# Reshaping a minibinder against Stage V sporulation protein S

The starting design was a 63-residue minibinder that lay with one strand and one helix against bacterial Stage V sporulation protein S.

Target sequence: MEAMKLKVAAASNPKSVAGSIASNTREDKQVEIVVMGPQAVNQAMKAIAIAREYLKGDNVDIVCRPEFMHLELEGEQKSAMKIVIIPDSRAQ

Starting binder: SLPKIVASVREKDGVHIYEGFDGRRKVAAMFVVVKEPSEIEEGMQEFIEFAKSENPNYEIVEQ

Computed backbone of the complex, before any changes:
């Protein structure tokens, strides 16, 4: 399964992220989001909510599943979160 | 040799868009509003690290 992997940072633009979520969902590509820190989480959640609005006309909805992940950066363990975007078949 | 992801950046409507391509297939992205020009290169390094961590069997090449 091919996935589109998005990094969402504190300075990320939620509307641009939402556009990427929606376009990949329309193409039946799995979307995975990686965030580090509370502001990045906030931007990702906003982006997911906006993506649902973009997808209304396509009769598609989405849900998300957050998962813990750990990264090793420069020899140091860092906490991150992966957010998996899942198409919701009940939206039909 | 290792397969390659080509990392590049473009700007649209005040948003810097970092993209990683495996051939013609876009496999990674990051969308950032930059306040200072120095943040563009910082974003590229952040994006390259992200692409490496998500694709450990790929070489990441900056374009």
């Amino acid at each position: 399964m091919e996935a589109m992997k998005l990094k969402v940072a504190a300075a990320s633009n939620p509307k641009s992220v939402a556009g990427s979520i929606a376009s990949n969902t329309r193409e039946d590509k799995q979307v995975e989001i990686v965030v580090m820190g509370p502001q990045a989480v906030n931007q990702a959640m906003k982006a997911i909510a906006i993506a649902r609005e973009y997808l209304k006309g396509d009769n598609v909805d989405i849900v998300c599943r957050p998962e813990f992940m750990h990264l090793e950066l420069e020899g140091e363990q860092k906490s991150a979160m992966k957010i998996v975007i899942i198409p919701d078949s009940r939206a039909q | 040799s290792l397969p390659k992801i080509v990392a590049s950046v473009r700007e649209k409507d005040g948003v810097h868009i970092y993209e990683g391509f495996d051939g013609r297939r876009k496999v990674a992205a990051m969308f950032v509003v930059v306040k200072e020009p120095s943040e563009i290169e910082e974003g590229m390094q952040e994006f390259i690290e992200f692409a490496k961590s998500e694709n450990p069997n790929y070489e990441i090449v900056e374009q």

The structures and binding outcomes here are all predictions, with no experimental measurements behind them.

The binder's third strand paired with the target's N-terminal strand, Val27 and Ala29 making backbone hydrogen bonds to target Lys5, and Ala29 also to Lys7. Further along, binder residues 31 to 33 followed the target's loop from Ala11 to Asn13, and the Phe31 ring rested on a target helix at Ser16, Val17 and Ser20. From the binder's own helix, Phe50 covered target Lys5, Leu6, Lys7 and Val34, flanked by salt bridges from Glu46 to target Lys7 and from Glu54 to target Lys5 and Lys82.

Each variant carried swaps in the binder and was compared with the template, the best design up to that point.

## 1. A28L/A29G/F50K

A28L/A29G/F50K was predicted to weaken binding greatly. No reliable pose emerged, so the new contacts are unknown. Putting lysine in place of the Phe50 ring, between target Lys5 and Lys7, plausibly traded packing for repulsion, and glycine may have loosened the pairing strand.

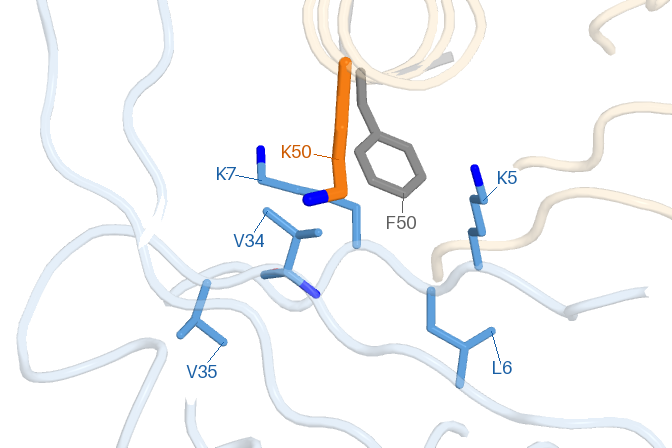
F50K laid onto the earlier pose near target Lys5, Leu6, Lys7 and Val34, with the old side chain gray, the new one orange and target residues blue. Only one of the repeated predictions is pictured each time, with dashes for its possible hydrogen bonds; the text follows the consensus of the predictions, so the two can differ.

## 2. F31I/V32M

The short version for F31I/V32M: much worse predicted binding. Binder Phe31 had leaned on the target helix and Val32 on target Ala11, but this variant could not be placed with confidence. Isoleucine may be a poor substitute for a broad ring, though either swap could be responsible.

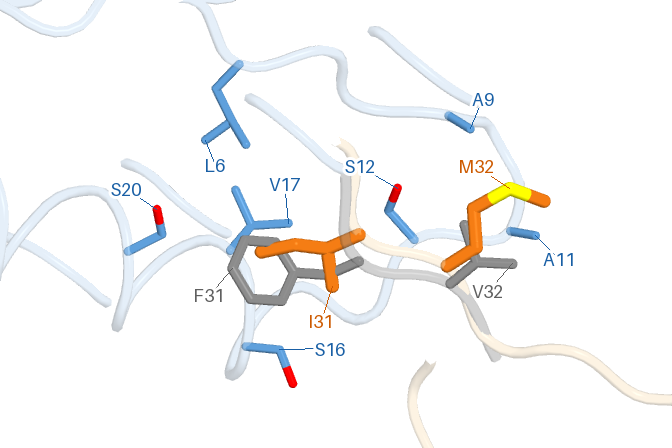
F31I and V32M with target Ala11, Ser12, Ser16, Val17 and Ser20.

## 3. F31L/E54Y

After F31L/E54Y, the binder was expected to bind far more loosely. Again there was no trustworthy complex to inspect. The swaps removed both the ring against the target helix and the carboxylate paired with target Lys5 and Lys82, perhaps unsettling two parts of the interface at once.

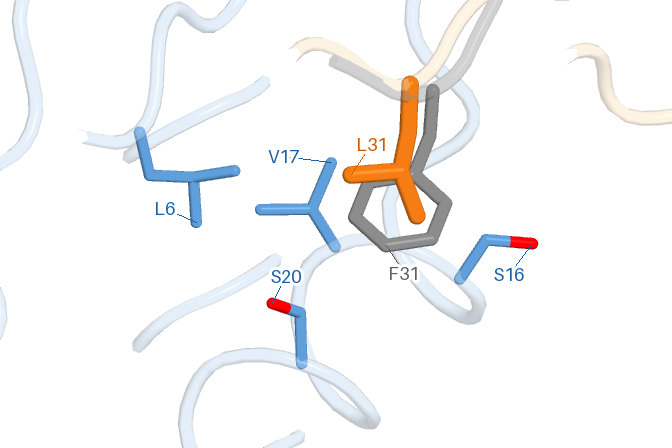
F31L beside target Leu6, Ser16, Val17 and Ser20.

## 4. V15Q/N55I

With V15Q/N55I, the modelled association deteriorated. Binder Gln15 hydrogen-bonded to target Ser16 and the Asn13 backbone, where valine had simply touched Asn13, and Ile55 made fuller contact with target Lys5. However, binder Val33 lost its packing against Asn13, and Glu54 its backbone hydrogen bond to Lys5. The new contacts apparently did not repay those losses.

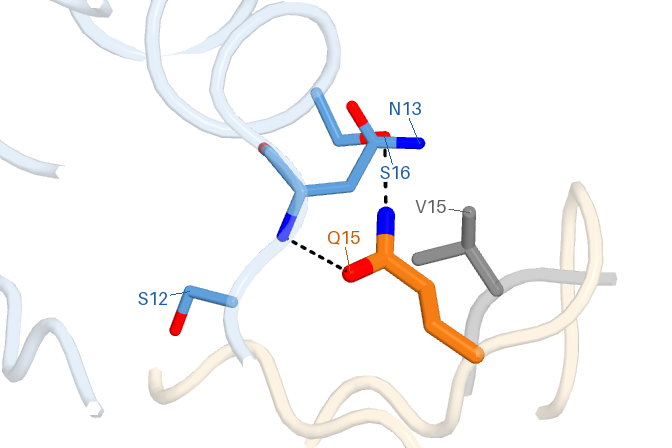
V15Q with target Ser12, Asn13 and Ser16.

## 5. A29I/E46D/F50V

With A29I/E46D/F50V present, the binder's hold was expected to loosen sharply. The prediction settled on no convincing arrangement. Added bulk on the pairing strand, a shorter reach toward target Lys7 and a smaller side chain in place of binder Phe50 could each have contributed.

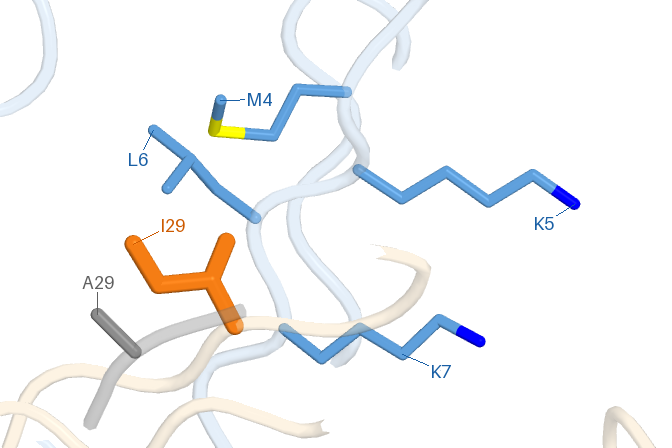
A29I alongside target Met4, Lys5, Leu6 and Lys7.

## 6. R25K/K26V

In the R25K/K26V variant, the predicted interaction was strengthened. The contacts of this binder loop do not explain why: Lys25 kept arginine's salt bridge to target Glu2, and Val26 lay against target Met4 as lysine had. Valine may better suit that nonpolar neighbor, or favor an extended backbone leading into the strand. Both swaps entered the template.

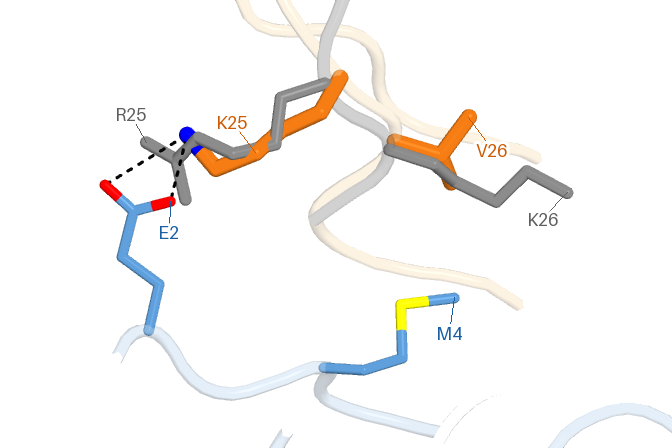
R25K and K26V with target Glu2 and Met4.

## 7. G43Y

G43Y improved predicted binding and was carried forward. Glycine had made no consistent contact with the target, and tyrosine only grazed target Ala11. So light a touch hardly accounts for the gain; replacing a flexible glycine may instead have steadied the binder's helix.

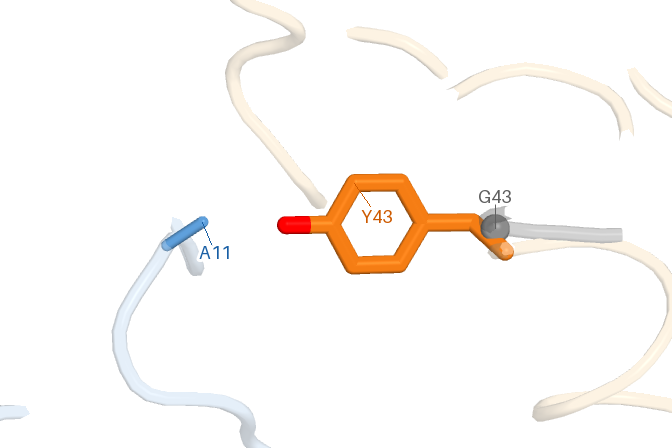
G43Y near target Ala11.

## 8. A29V/E54V

For A29V/E54V, the prediction was much worse binding. Binder Val29 kept the strand hydrogen bonds and added contact with target Met4 and Leu6, while Phe31 picked up Leu6 but lost its backbone bond to target Asn13. Binder Val54 gave up the salt bridges to target Lys5 and Lys82. A nudged strand, the missing charge or both could explain the drop.

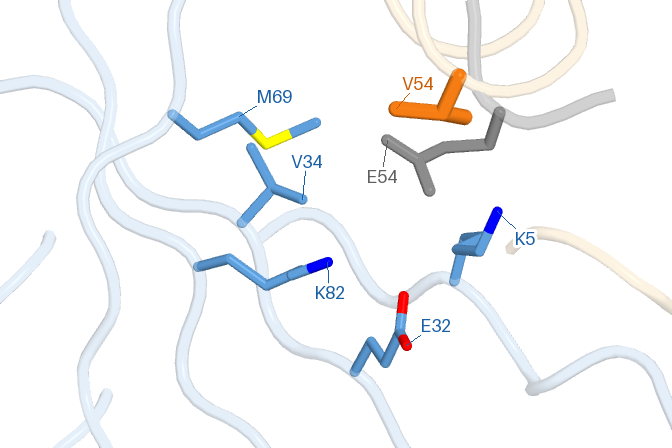
E54V among target Lys5, Glu32, Val34 and Lys82.

## 9. E49Y/F50Y

After E49Y/F50Y, the binder was expected to hold on much less tightly. Binder Glu49 had rested on target Leu73 in the template; Tyr49 reached Glu74 as well, and Ser53 met target Leu71. But Tyr50 retained only target Lys7 and Val34, losing Lys5 and Leu6, and binder Glu54 lost its bridge to Lys82. The site occupied by Phe50 may accommodate an added hydroxyl poorly, although that swap was not tested alone.

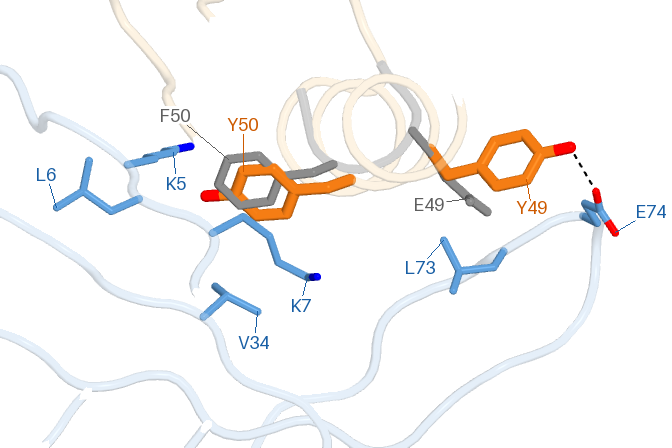
F50Y and E49Y with target Lys5, Leu6, Lys7, Val34, Leu73 and Glu74.

## 10. E54Q

With E54Q, the computed association seemed to hold, and the template stayed as it was. Binder Gln54 still lay against target Lys5 and hydrogen-bonded to it. The salt bridges at this position disappeared, as did the one from binder Lys25 to target Glu2, but so did the like-charge approach to target Glu32. Lost attraction and relieved repulsion may have roughly cancelled.

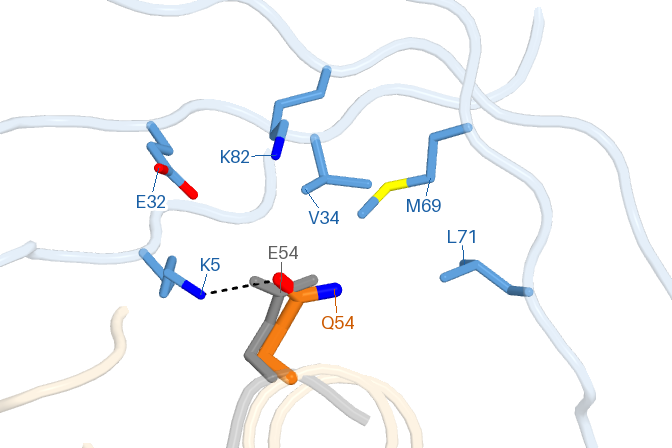
E54Q among target Lys5, Glu32, Val34 and Lys82.

## 11. V27D

Given V27D, the binder's grip was predicted to slacken severely. Binder Val27 had paired with the backbone of target Lys5, and the variant had no dependable docking position. Although that bond uses only main-chain atoms, aspartate is a poor strand former and costly to shield from water, so it probably undermined the pairing.

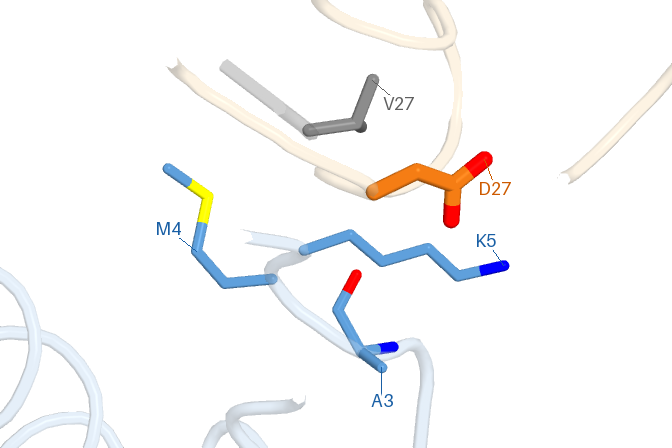
V27D laid onto the earlier pose beside target Ala3, Met4 and Lys5.

## 12. F31M/E46D/E54D

In the F31M/E46D/E54D variant, the modelled interaction was greatly weakened. Binder Met31 still touched target Ser16 and Val17 but lost Ser20 and the backbone bond to Asn13. Both aspartates seemed to fall short: Asp46 no longer bridged to target Lys7, and Asp54 reached Lys5 but not Lys82. Binder Phe50 also came away from target Leu6. With losses so widespread, no single swap can be blamed.

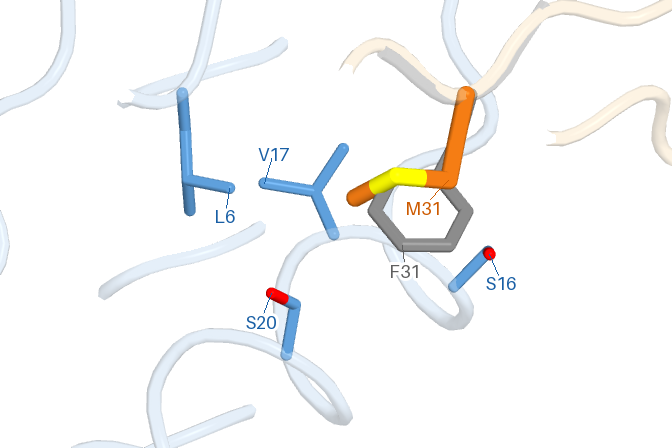
F31M with target Leu6, Ser16, Val17 and Ser20.

## 13. F31I/E49G

F31I/E49G cut predicted binding sharply. Like methionine, binder Ile31 missed target Ser20 and the Asn13 backbone bond, which suggests that the phenyl ring helps seat this segment. Gly49 gave up most of the contact with target Leu73 and may have softened the binder's helix. Elsewhere, binder Val15 gained target Ser16, while Glu54 lost its bridge to target Lys82.

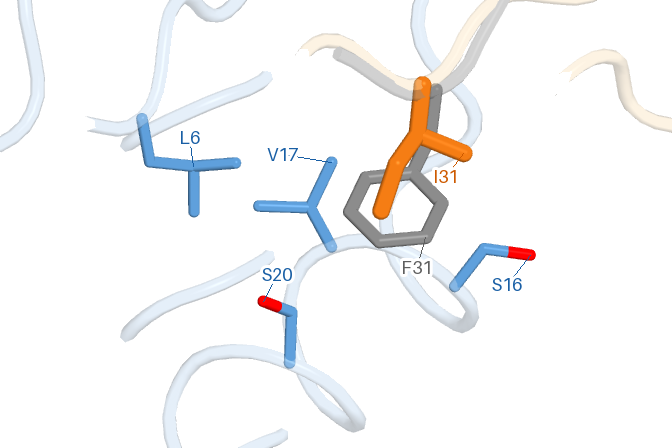
F31I beside target Leu6, Ser16, Val17 and Ser20.

## 14. E49K

The verdict on E49K: no real change in predicted binding. Binder Lys49 formed a salt bridge with target Glu74 in place of glutamate's packing on Leu73. An exposed ion pair often gains little over the same charges in water, which may be why the trade was even. The swap was not kept.

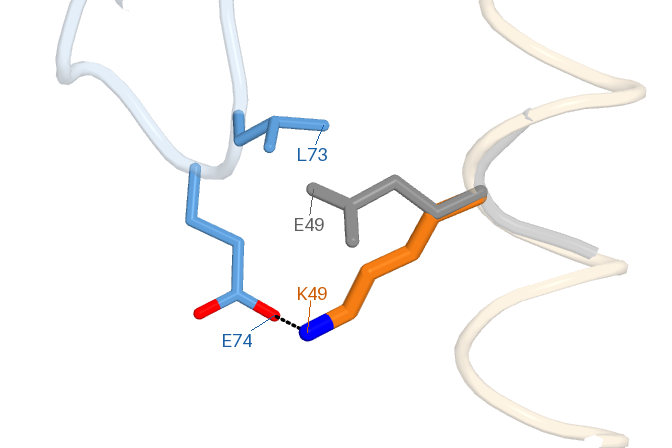
E49K with target Leu73 and Glu74.

## 15. K25R/E49F/A51V

After K25R/E49F/A51V, the binder was predicted to bind more tightly, and this became the template. Binder Phe49 spread across target Leu71, Leu73 and Lys78, whose aliphatic surfaces suit a ring, while binder Lys52 and Ser53 joined in on Leu73 and Leu71 respectively. The restored Arg25 kept the salt bridge to target Glu2 and hydrogen-bonded to the backbone of target Ala3.

Binder Val51 made no lasting target contact, and Glu54 lost its backbone bond to target Lys5 and its bridge to Lys82. The enlarged hydrophobic patch is an attractive explanation, but the three swaps share the credit.

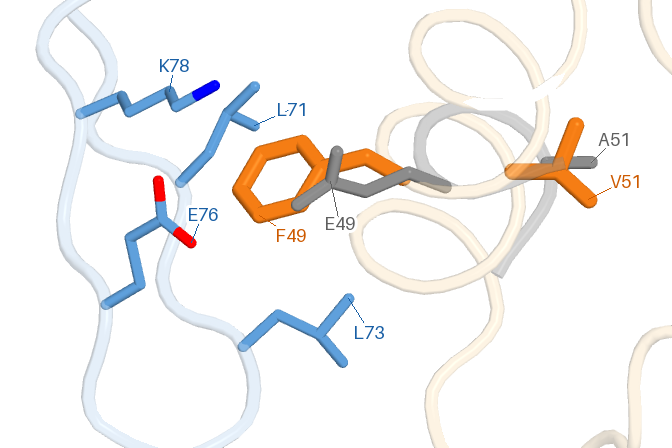
E49F and A51V with target Leu71, Leu73, Glu76 and Lys78.

## 16. F50Q

With F50Q, the predicted association deteriorated badly. Where binder Phe50 had covered target Lys5, Leu6, Lys7 and Val34, glutamine touched only Lys7, and the binder shifted on the target. This lone swap argues that the lysine stems and their nonpolar neighbors need a broad hydrophobic partner, consistent with the earlier variants at this position.

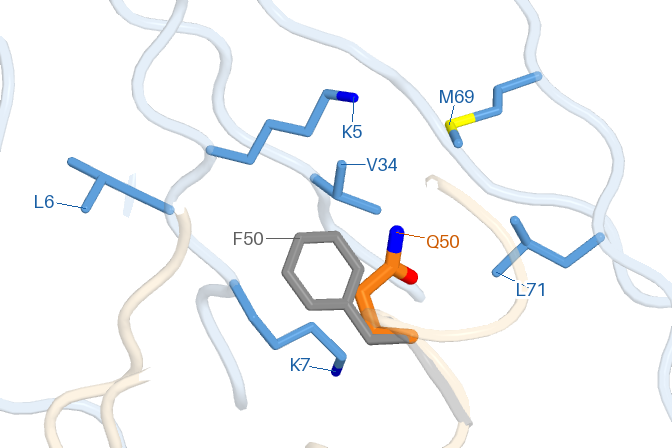
F50Q among target Lys5, Leu6, Lys7 and Val34.

## 17. A29T/V33F/Y43V

With A29T/V33F/Y43V in place, the hold was expected to be far looser. Binder Thr29 and Phe33 preserved their backbone bonds, and Phe33 added packing on target Asn13. Val43 lost the light touch on target Ala11, and binder Phe50 lost target Leu6. These modest changes explain little of so large a drop; branching at position 29 or removal of the helpful Tyr43 may have mattered.

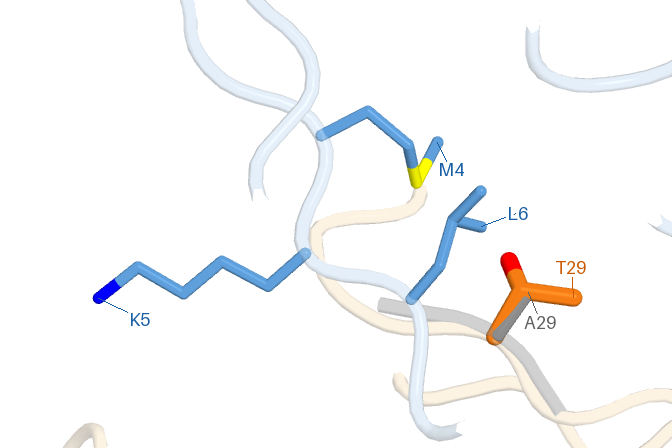
A29T beside target Met4, Lys5 and Leu6.

## 18. A29I

In the A29I variant, the computed interaction was much weaker. Binder Ile29 retained the strand hydrogen bonds and gained packing on target Met4 and Leu6, yet Phe31 lost its backbone bond to target Asn13, just as in the Val29 variant. Here the swap stood alone, suggesting that extra bulk at this position levers the neighboring backbone out of place.

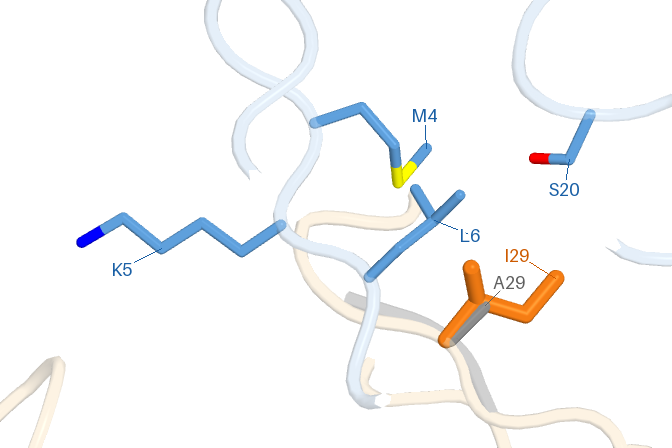
A29I with target Met4, Lys5, Leu6 and Ser20.

## 19. R24D/A29Y/F50Q

R24D/A29Y/F50Q was predicted to impair binding heavily. No credible pose was found. Binder Arg24 had formed a salt bridge with target Glu2, which aspartate would tend to repel, and tyrosine probably crowded position 29. F50Q had already been very damaging by itself, so the share of the other swaps is uncertain.

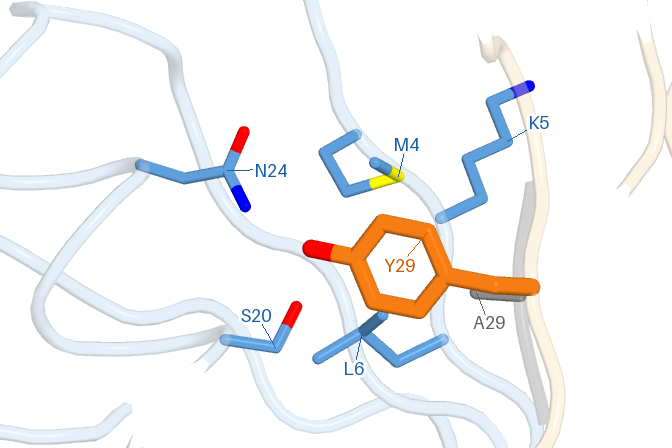
A29Y laid onto the earlier pose near target Met4, Lys5, Leu6, Ser20 and Asn24.

## The resulting design and what the target wants

The best design was variant 15, with a confidently modelled interface and far better predicted binding than the start. It carried K26V/G43Y/E49F/A51V, position 25 having returned to its original arginine.

Final binder: SLPKIVASVREKDGVHIYEGFDGRRVVAAMFVVVKEPSEIEEYMQEFIFFVKSENPNYEIVEQ

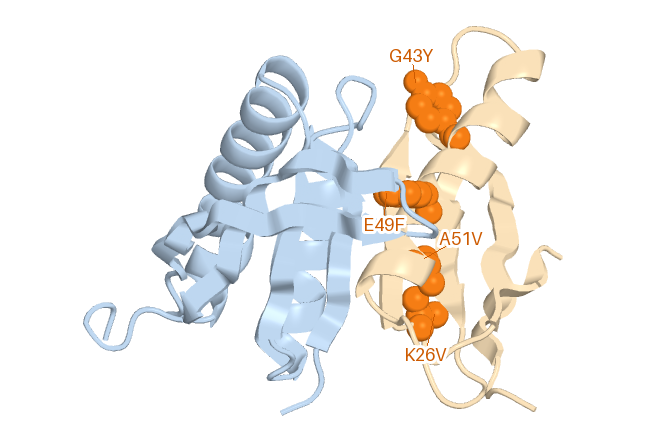
The whole final complex, with the target pale blue, the binder pale orange and side chains that differ from the start as orange spheres.

The predictions favor a binder strand paired closely with the target backbone at Lys5 and Lys7, with a strand-forming valine at binder position 27 and a small alanine at 29. Two binder phenylalanines appear to anchor it: Phe50 over target Lys5 to Lys7 and Val34, and Phe31 against the target helix. Every variant replacing either fared far worse, although Phe31 was only ever changed alongside other residues.

Around that core, the predictions favor tyrosine over glycine at binder position 43. As parts of combined swaps, they also favor Val26 beside target Met4 and Phe49 on the target's Leu71 and Leu73 patch, the latter accompanied by Val51 and Arg25. The best design kept basic loop residues facing target Glu2, and Glu46 paired with target Lys7. Charge seemed less decisive at binder positions 49 and 54, where lysine and glutamine respectively changed little.

The things to avoid, on this computed evidence, are aspartate at binder position 27, bulky or branched side chains at 29, smaller or more polar ones at 50, and probably loss of the ring at 31. Extra contacts did not improve predicted binding when they came with a disturbed backbone bond at Phe31 or a less well seated Phe50.